# Editing a minibinder against a glyoxalase-family protein

The target belongs to the glyoxalase/bleomycin resistance protein/dioxygenase superfamily.

Target sequence: MKINRSAVSLTVEDVDASAAFFADHLGFRPEMAADGFVSLAHPNAGLNVVFLRRGLEVLPEGFRDQHAAGLILAFTVDDAAAEQDRLRAAGARVTMPLRDEPWGERLFQVTDPNGVVVQFVQWLTTE

Starting binder, 65 residues: GEYEYKIYKDGKPWARFIAPETDEEFANPEAVVDYVAMIFPIYEVTLDVDDDGEPTVELRRREDQ

Modelled complex:
């Protein structure tokens, strides 16, 4: 299977709050927007993030009344410590502080205003 | 520069699609149609042309066919 473009659609209560968090802190840019809907792109994340307000008519009926939960958006970065420091200084909520896992990951998590969890991972070299 | 396309839903102005010129895929408005159709599967998504001759993206609820 060849995948040419990727997006995740997340149903949230406050679309503008999540869109601002991803744009202001994570380097995403709004690509398309309407009342209750924002699609955001990133130059190198390889994934678009779409925020939709609960109840929107454009959603399939089975998804309209659900709040996005039980997911983590995960990205690898070159320097997780530097990204955590930058995000803290910018006022982002760090909900899992930087830690090293025994399997060779250094990671932290931020959480946006709607409870969307974003994890940044640095693979550590073996030394 | 940017690529910019007007988007209509059921014949009414709804959104704009905006991407930087570095995202060269969107020089072709069919790429916008394909993206919008991926995001909104209950809509038929097509190209149309506005009164100024510019390409536009149109969403129509599939049940309207």
């Amino acid at each position: 299977m060849k995948i040419n473009r990727s997006a995740v659609s997340l149903t949230v209560e406050d679309v503008d709050a999540s869109a601002a968090f991803f744009a202001d802190h994570l380097g995403f840019r709004p690509e398309m927007a309407a009342d209750g809907f924002v699609s955001l792109a990133h130059p190198n994340a390889g994934l678009n993030v779409v925020f939709l307000r609960r109840g929107l008519e454009v959603l399939p009926e089975g998804f309209r009344d659900q709040h996005a939960a039980g997911l983590i958006l995960a990205f690898t970065v070159d320097d997780a410590a530097a990204e955590q420091d930058r995000l803290r200084a910018a006022g982002a909520r760090v909900t899992m502080p930087l830690r090293d896992e025994p399997w060779g990951e250094r990671l932290f998590q931020v959480t946006d205003p709607n409870g969307v969890v974003v994890q940044f991972v640095q693979w550590l070299t073996t030394e | 520069g940017e690529y910019e396309y007007k988007i209509y839903k059921d014949g009414k102005p709804w959104a704009r699609f905006i991407a930087p010129e570095t995202d060269e895929e969107f020089a072709n408005p069919e790429a916008v149609v394909d993206y919008v159709a991926m995001i909104f599967p209950i809509y038929e998504v097509t190209l149309d042309v506005d009164d100024d001759g510019e390409p536009t993206v149109e969403l129509r609820r599939r049940e309207d066919q």

The binder's second strand lies along target E31 to A34, with a backbone hydrogen bond from I18 to target E31. Its helix and the following loop set Y35, I39 and F40 against the target's sheet, while salt bridges flank this largely hydrophobic centre. Residues are the binder's unless marked as the target's.

Every structure and outcome here is a prediction, with no binding measurements behind it.

## A19G+F40V

A19 grazes target R29 and E31, while F40 rests on target F37, L52 and V58. What happens when both shrink?

Predicted affinity is far lower. V40 reaches only target V58, and F17 and Y35 lose target M32. Valine probably underfills the hydrophobic patch, and glycine may also loosen the strand.

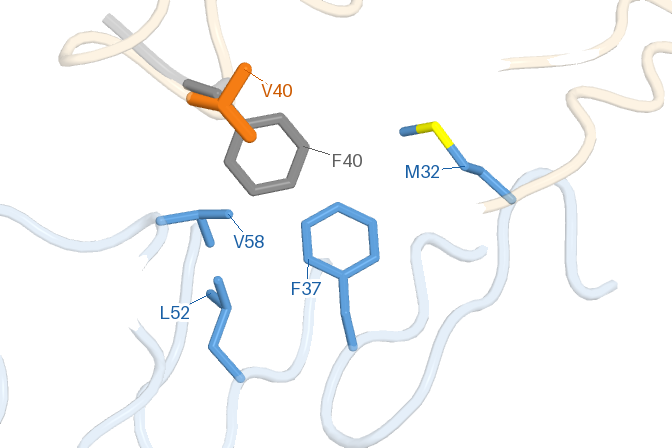
F40V near target F37, L52 and V58, with the old side chain gray, the new one orange and target residues blue. Dashes in these pictures mark polar contacts in a single prediction; the text counts only contacts that most of the models share.

## F17L+I18V

F17 lies against target E31 and M32, and I18 bonds to the backbone of target E31. How do smaller hydrophobic residues fare?

The design ranks worse. V18 keeps the hydrogen bond, but L17 touches only target M32. Leucine may cover this strand less well than a flat ring.

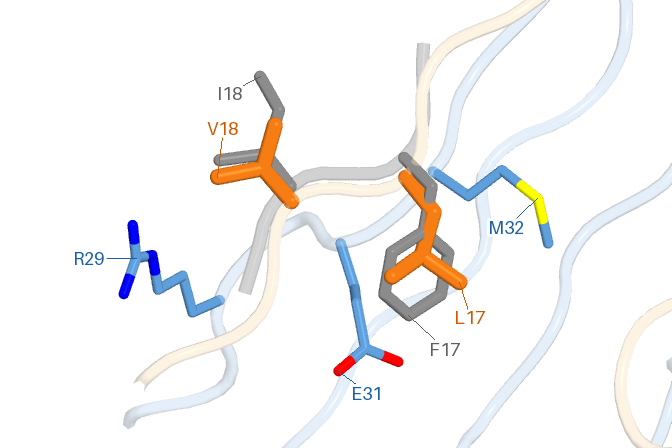
F17L+I18V near target R29, E31 and M32.

## A19E+V36R

A19 sits near target R29 and E31, and V36 touches target M32. What do charges do here?

They are predicted to impair binding severely, and no reliable pose emerges. Arginine may be too large and polar for this spot, or glutamate may repel target E31.

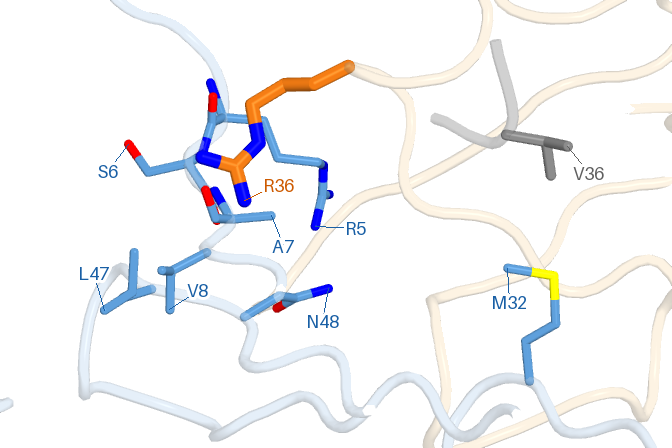
V36R laid onto the earlier design's pose, near target A7, M32 and N48.

## F40Y+R61Q

F40 sits on the hydrophobic patch, and R61 is near the like charge of target R64. What follows from adding a hydroxyl and removing that charge?

The modelled interaction gets weaker. Q61 has no lasting contact, and Y40 keeps target V58 but loses target F37 and L52. The patch probably accommodates a hydroxyl poorly.

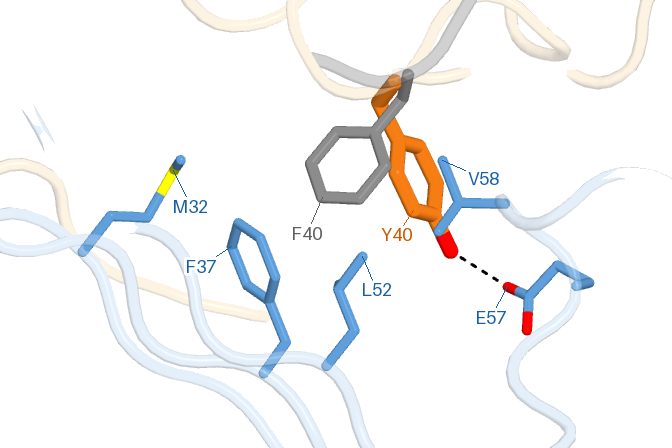
F40Y near target F37, L52 and V58.

## K9S+A19V

K9 forms a salt bridge with target E57 and leans on target V58, while A19 only brushes target R29 and E31. What if one shortens and the other grows?

This is expected to be a much weaker binder. V19 presses on target E31, and S9 loses both of lysine's partners. Lost reach and crowding at 19 are both plausible causes.

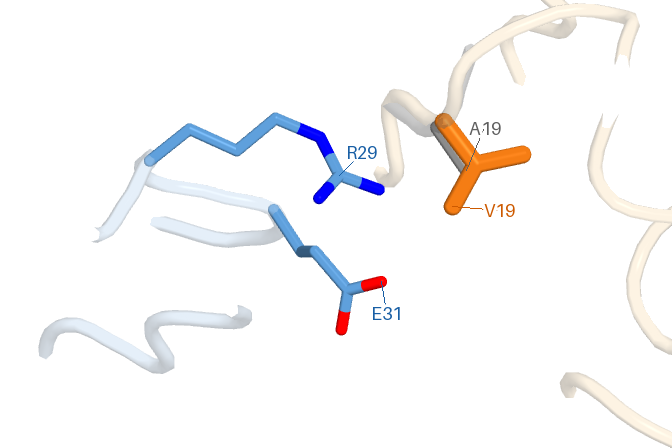
A19V near target R29 and E31.

## A15M+V36M

A15 skims target M32 to A34, and V36 meets target M32. How do two methionines fit?

The variant ranks far worse. M36 keeps target M32, and M15 contacts target M32 to A34 and F37. However, I7 loses target M32, W14 loses target F37, and E2's salt bridge to target R29 breaks. The added bulk seems to displace its neighbours.

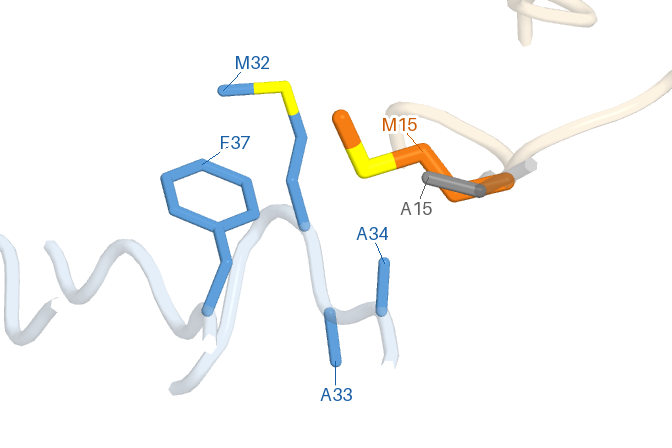
A15M near target M32, A33, A34 and F37.

## K9M+A15E

K9 engages target E57 and V58, and A15 faces target M32 to A34. What if one loses a charge and the other gains one?

Predicted affinity falls steeply, and the binder's placement becomes uncertain. Methionine cannot form the salt bridge, and glutamate probably suits its nonpolar surroundings badly.

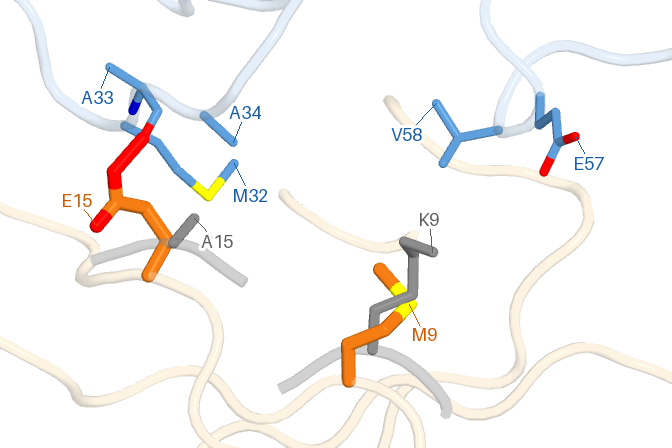
K9M+A15E near target M32 to A34, E57 and V58.

## I39N+I42N

I39 touches target V50, and I42 touches target V58 and P60. What does asparagine do in their place?

The modelled interaction gets much weaker. N39 only grazes target S9 and V50, and N42 keeps just target P60. Polar amides probably pay to shed water here and gain little in return.

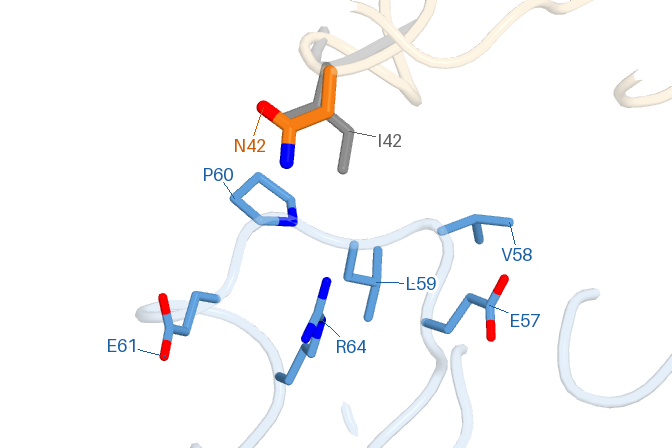
I42N near target V58, P60 and R64.

## F17L+I42L

F17 covers target E31 and M32, and I42 covers target V58 and P60. How does leucine compare?

The pair is predicted to impair binding. L17 keeps both partners this time, while L42 loses target V58. Both weaker designs containing F17L lack the ring, which suggests it matters without isolating it.

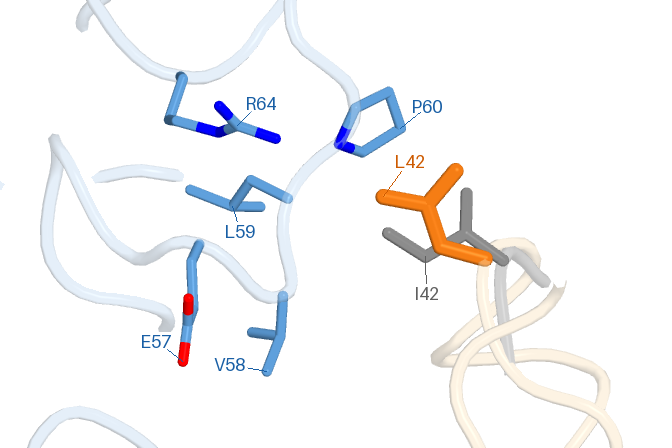
I42L near target V58, L59 and P60.

## E4N+L59M

Neither E4 nor L59 has a persistent contact with the target. What comes of changing them?

The design ranks better and becomes the running best, so both edits carry forward. Neither new residue engages the target. D23 switches its salt bridge from target R5 to target R29, which E2 releases, but the contacts do not clearly explain the gain.

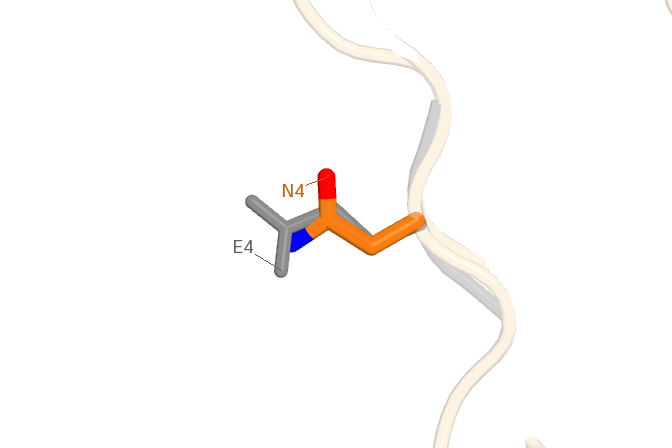
E4N, with no target residue close enough to draw.

## V36A+I39L

In the helix, V36 meets target M32 and I39 meets target V50. What does reshaping both do?

It is predicted to improve binding, and both edits join the running best. A36 loses its contact, while L39 spans target F37 and V50. I42 releases target V58, but W14 gains it, A15 settles on target A34, and R16 forms a backbone hydrogen bond with target A33. Together the edits may let the strand seat more closely.

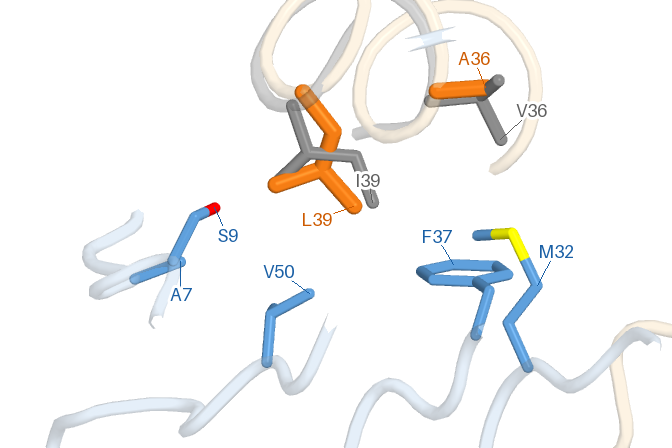
V36A+I39L near target M32, F37 and V50.

## I42L+R61K

I42 now rests on target P60, and R61 remains near target R64. Do these conservative swaps matter?

Predicted affinity is about the same, so neither is kept. L42 brushes target E57 to P60 and R64, and K61 preserves the like-charge pairing. The local chemistry changes little.

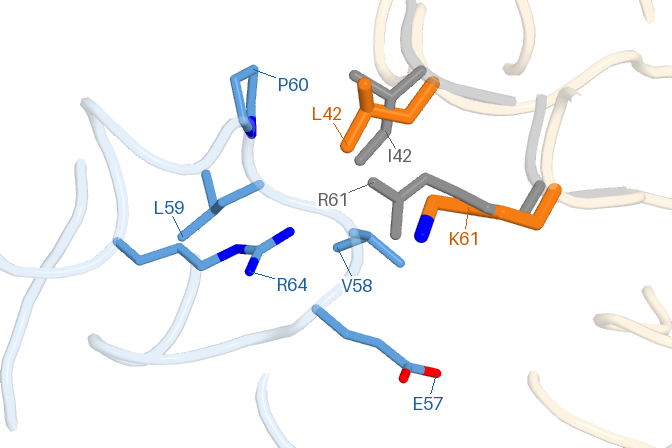
I42L+R61K near target E57, P60 and R64.

## I18V+F26Y

I18 pairs with target E31, and F26 lies on target R5. What do a shorter chain and a new hydroxyl bring?

The design ranks level with the running best, which stays. V18 holds the backbone bond, while Y26 hydrogen-bonds to target R5 and touches target E31. The new bond may merely replace one to water.

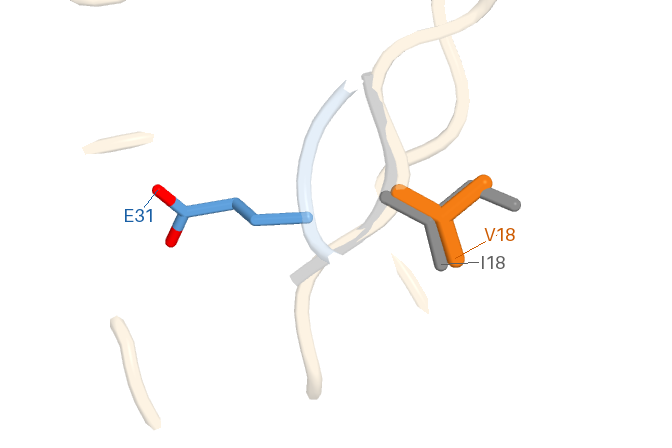
I18V near target E31.

## I18T+I42L

I18 holds target E31 through its backbone, and I42 touches target P60. How do threonine and leucine serve?

The modelled interaction is essentially unchanged, and neither is retained. Both contacts persist, and R61 adds a hydrogen bond to the backbone of target E57. Threonine, β-branched like isoleucine and valine, probably preserves the strand's shape.

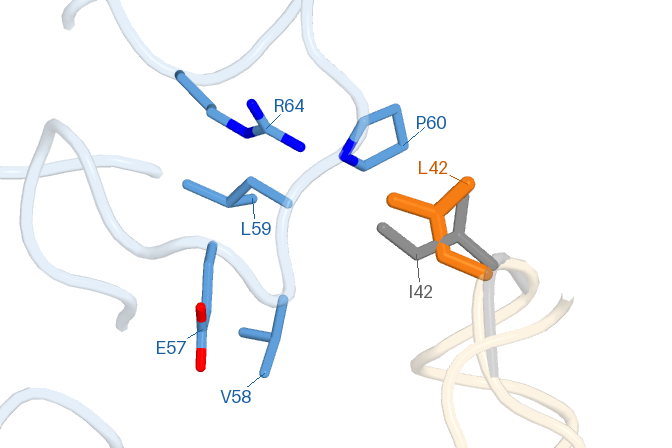
I42L near target V58, P60 and R64.

## N4E+K9R

N4 has no regular target partner, while K9 engages target E57 and V58. What if glutamate returns and arginine replaces lysine?

Binding is expected to be similar, and the running best stands. E4 stays out of contact, and R9 keeps both partners. Either long, positive side chain appears to serve, and N4 seems dispensable.

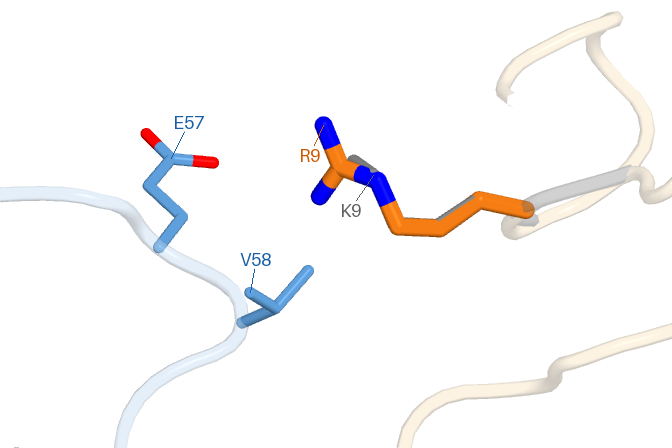
K9R near target E57 and V58.

## A15E+A19M

A15 now nestles against target A34, and A19 skims target R29 and E31. What happens when both grow?

The design ranks far worse and is dropped. E15 only grazes target A33 and A34. M19 presses on target E31 and takes over the backbone bond from I18, while P20 loses target R29. The larger side chains probably shift the strand pairing.

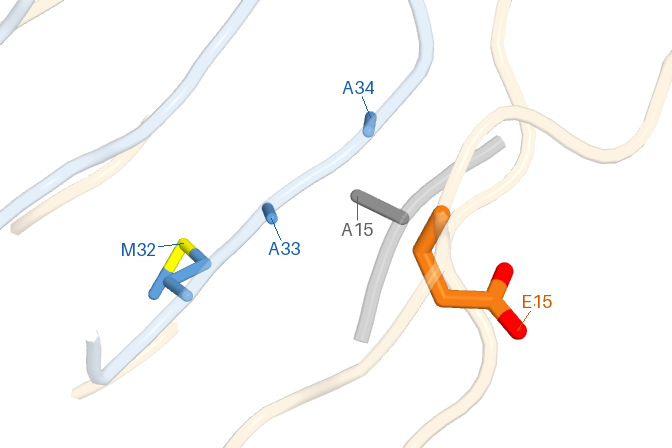
A15E near target M32, A33 and A34.

## The final design

The overall best carries E4N+V36A+I39L+L59M. It ranks better than the start, with a confidently predicted interface.

Final sequence: GEYNYKIYKDGKPWARFIAPETDEEFANPEAVVDYAAMLFPIYEVTLDVDDDGEPTVEMRRREDQ

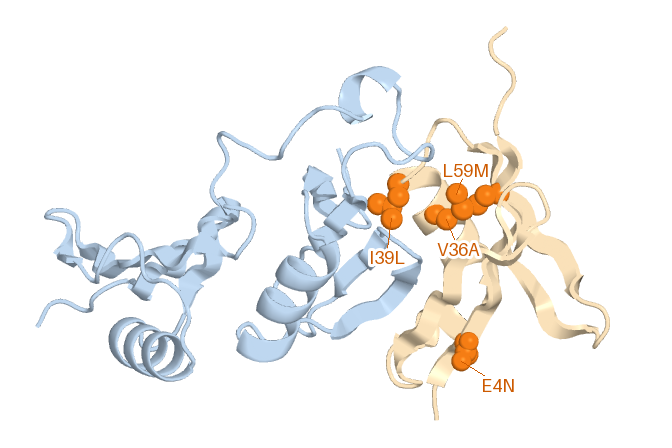
The final complex, with the target pale blue, the binder pale orange and the side chains that differ from the start as orange spheres.

## What this target wants

Edits always came in pairs, so single-position preferences are inferences. The predictions favor a strand bonded through the backbones of R16 and I18 to target A33 and E31, with isoleucine, valine or threonine at 18. They favor alanine at 15 and 19, since every design that changed either ranked far worse.

On the hydrophobic surface, they favor phenylalanine at 17 and 40, alanine at 36 together with leucine at 39, and isoleucine or leucine at 42. W14 on target A34, F37 and V58, and Y35 on target R5, M32 and N48, also carry the interface but were never varied. At the edges, they favor lysine or arginine at 9 facing target E57, and accept phenylalanine or tyrosine at 26 beside target R5.

They argue against bulk or charge at 15, 19 and 36, glycine at 19, asparagine at 39 and 42, valine or tyrosine at 40, and losing the positive charge at 9.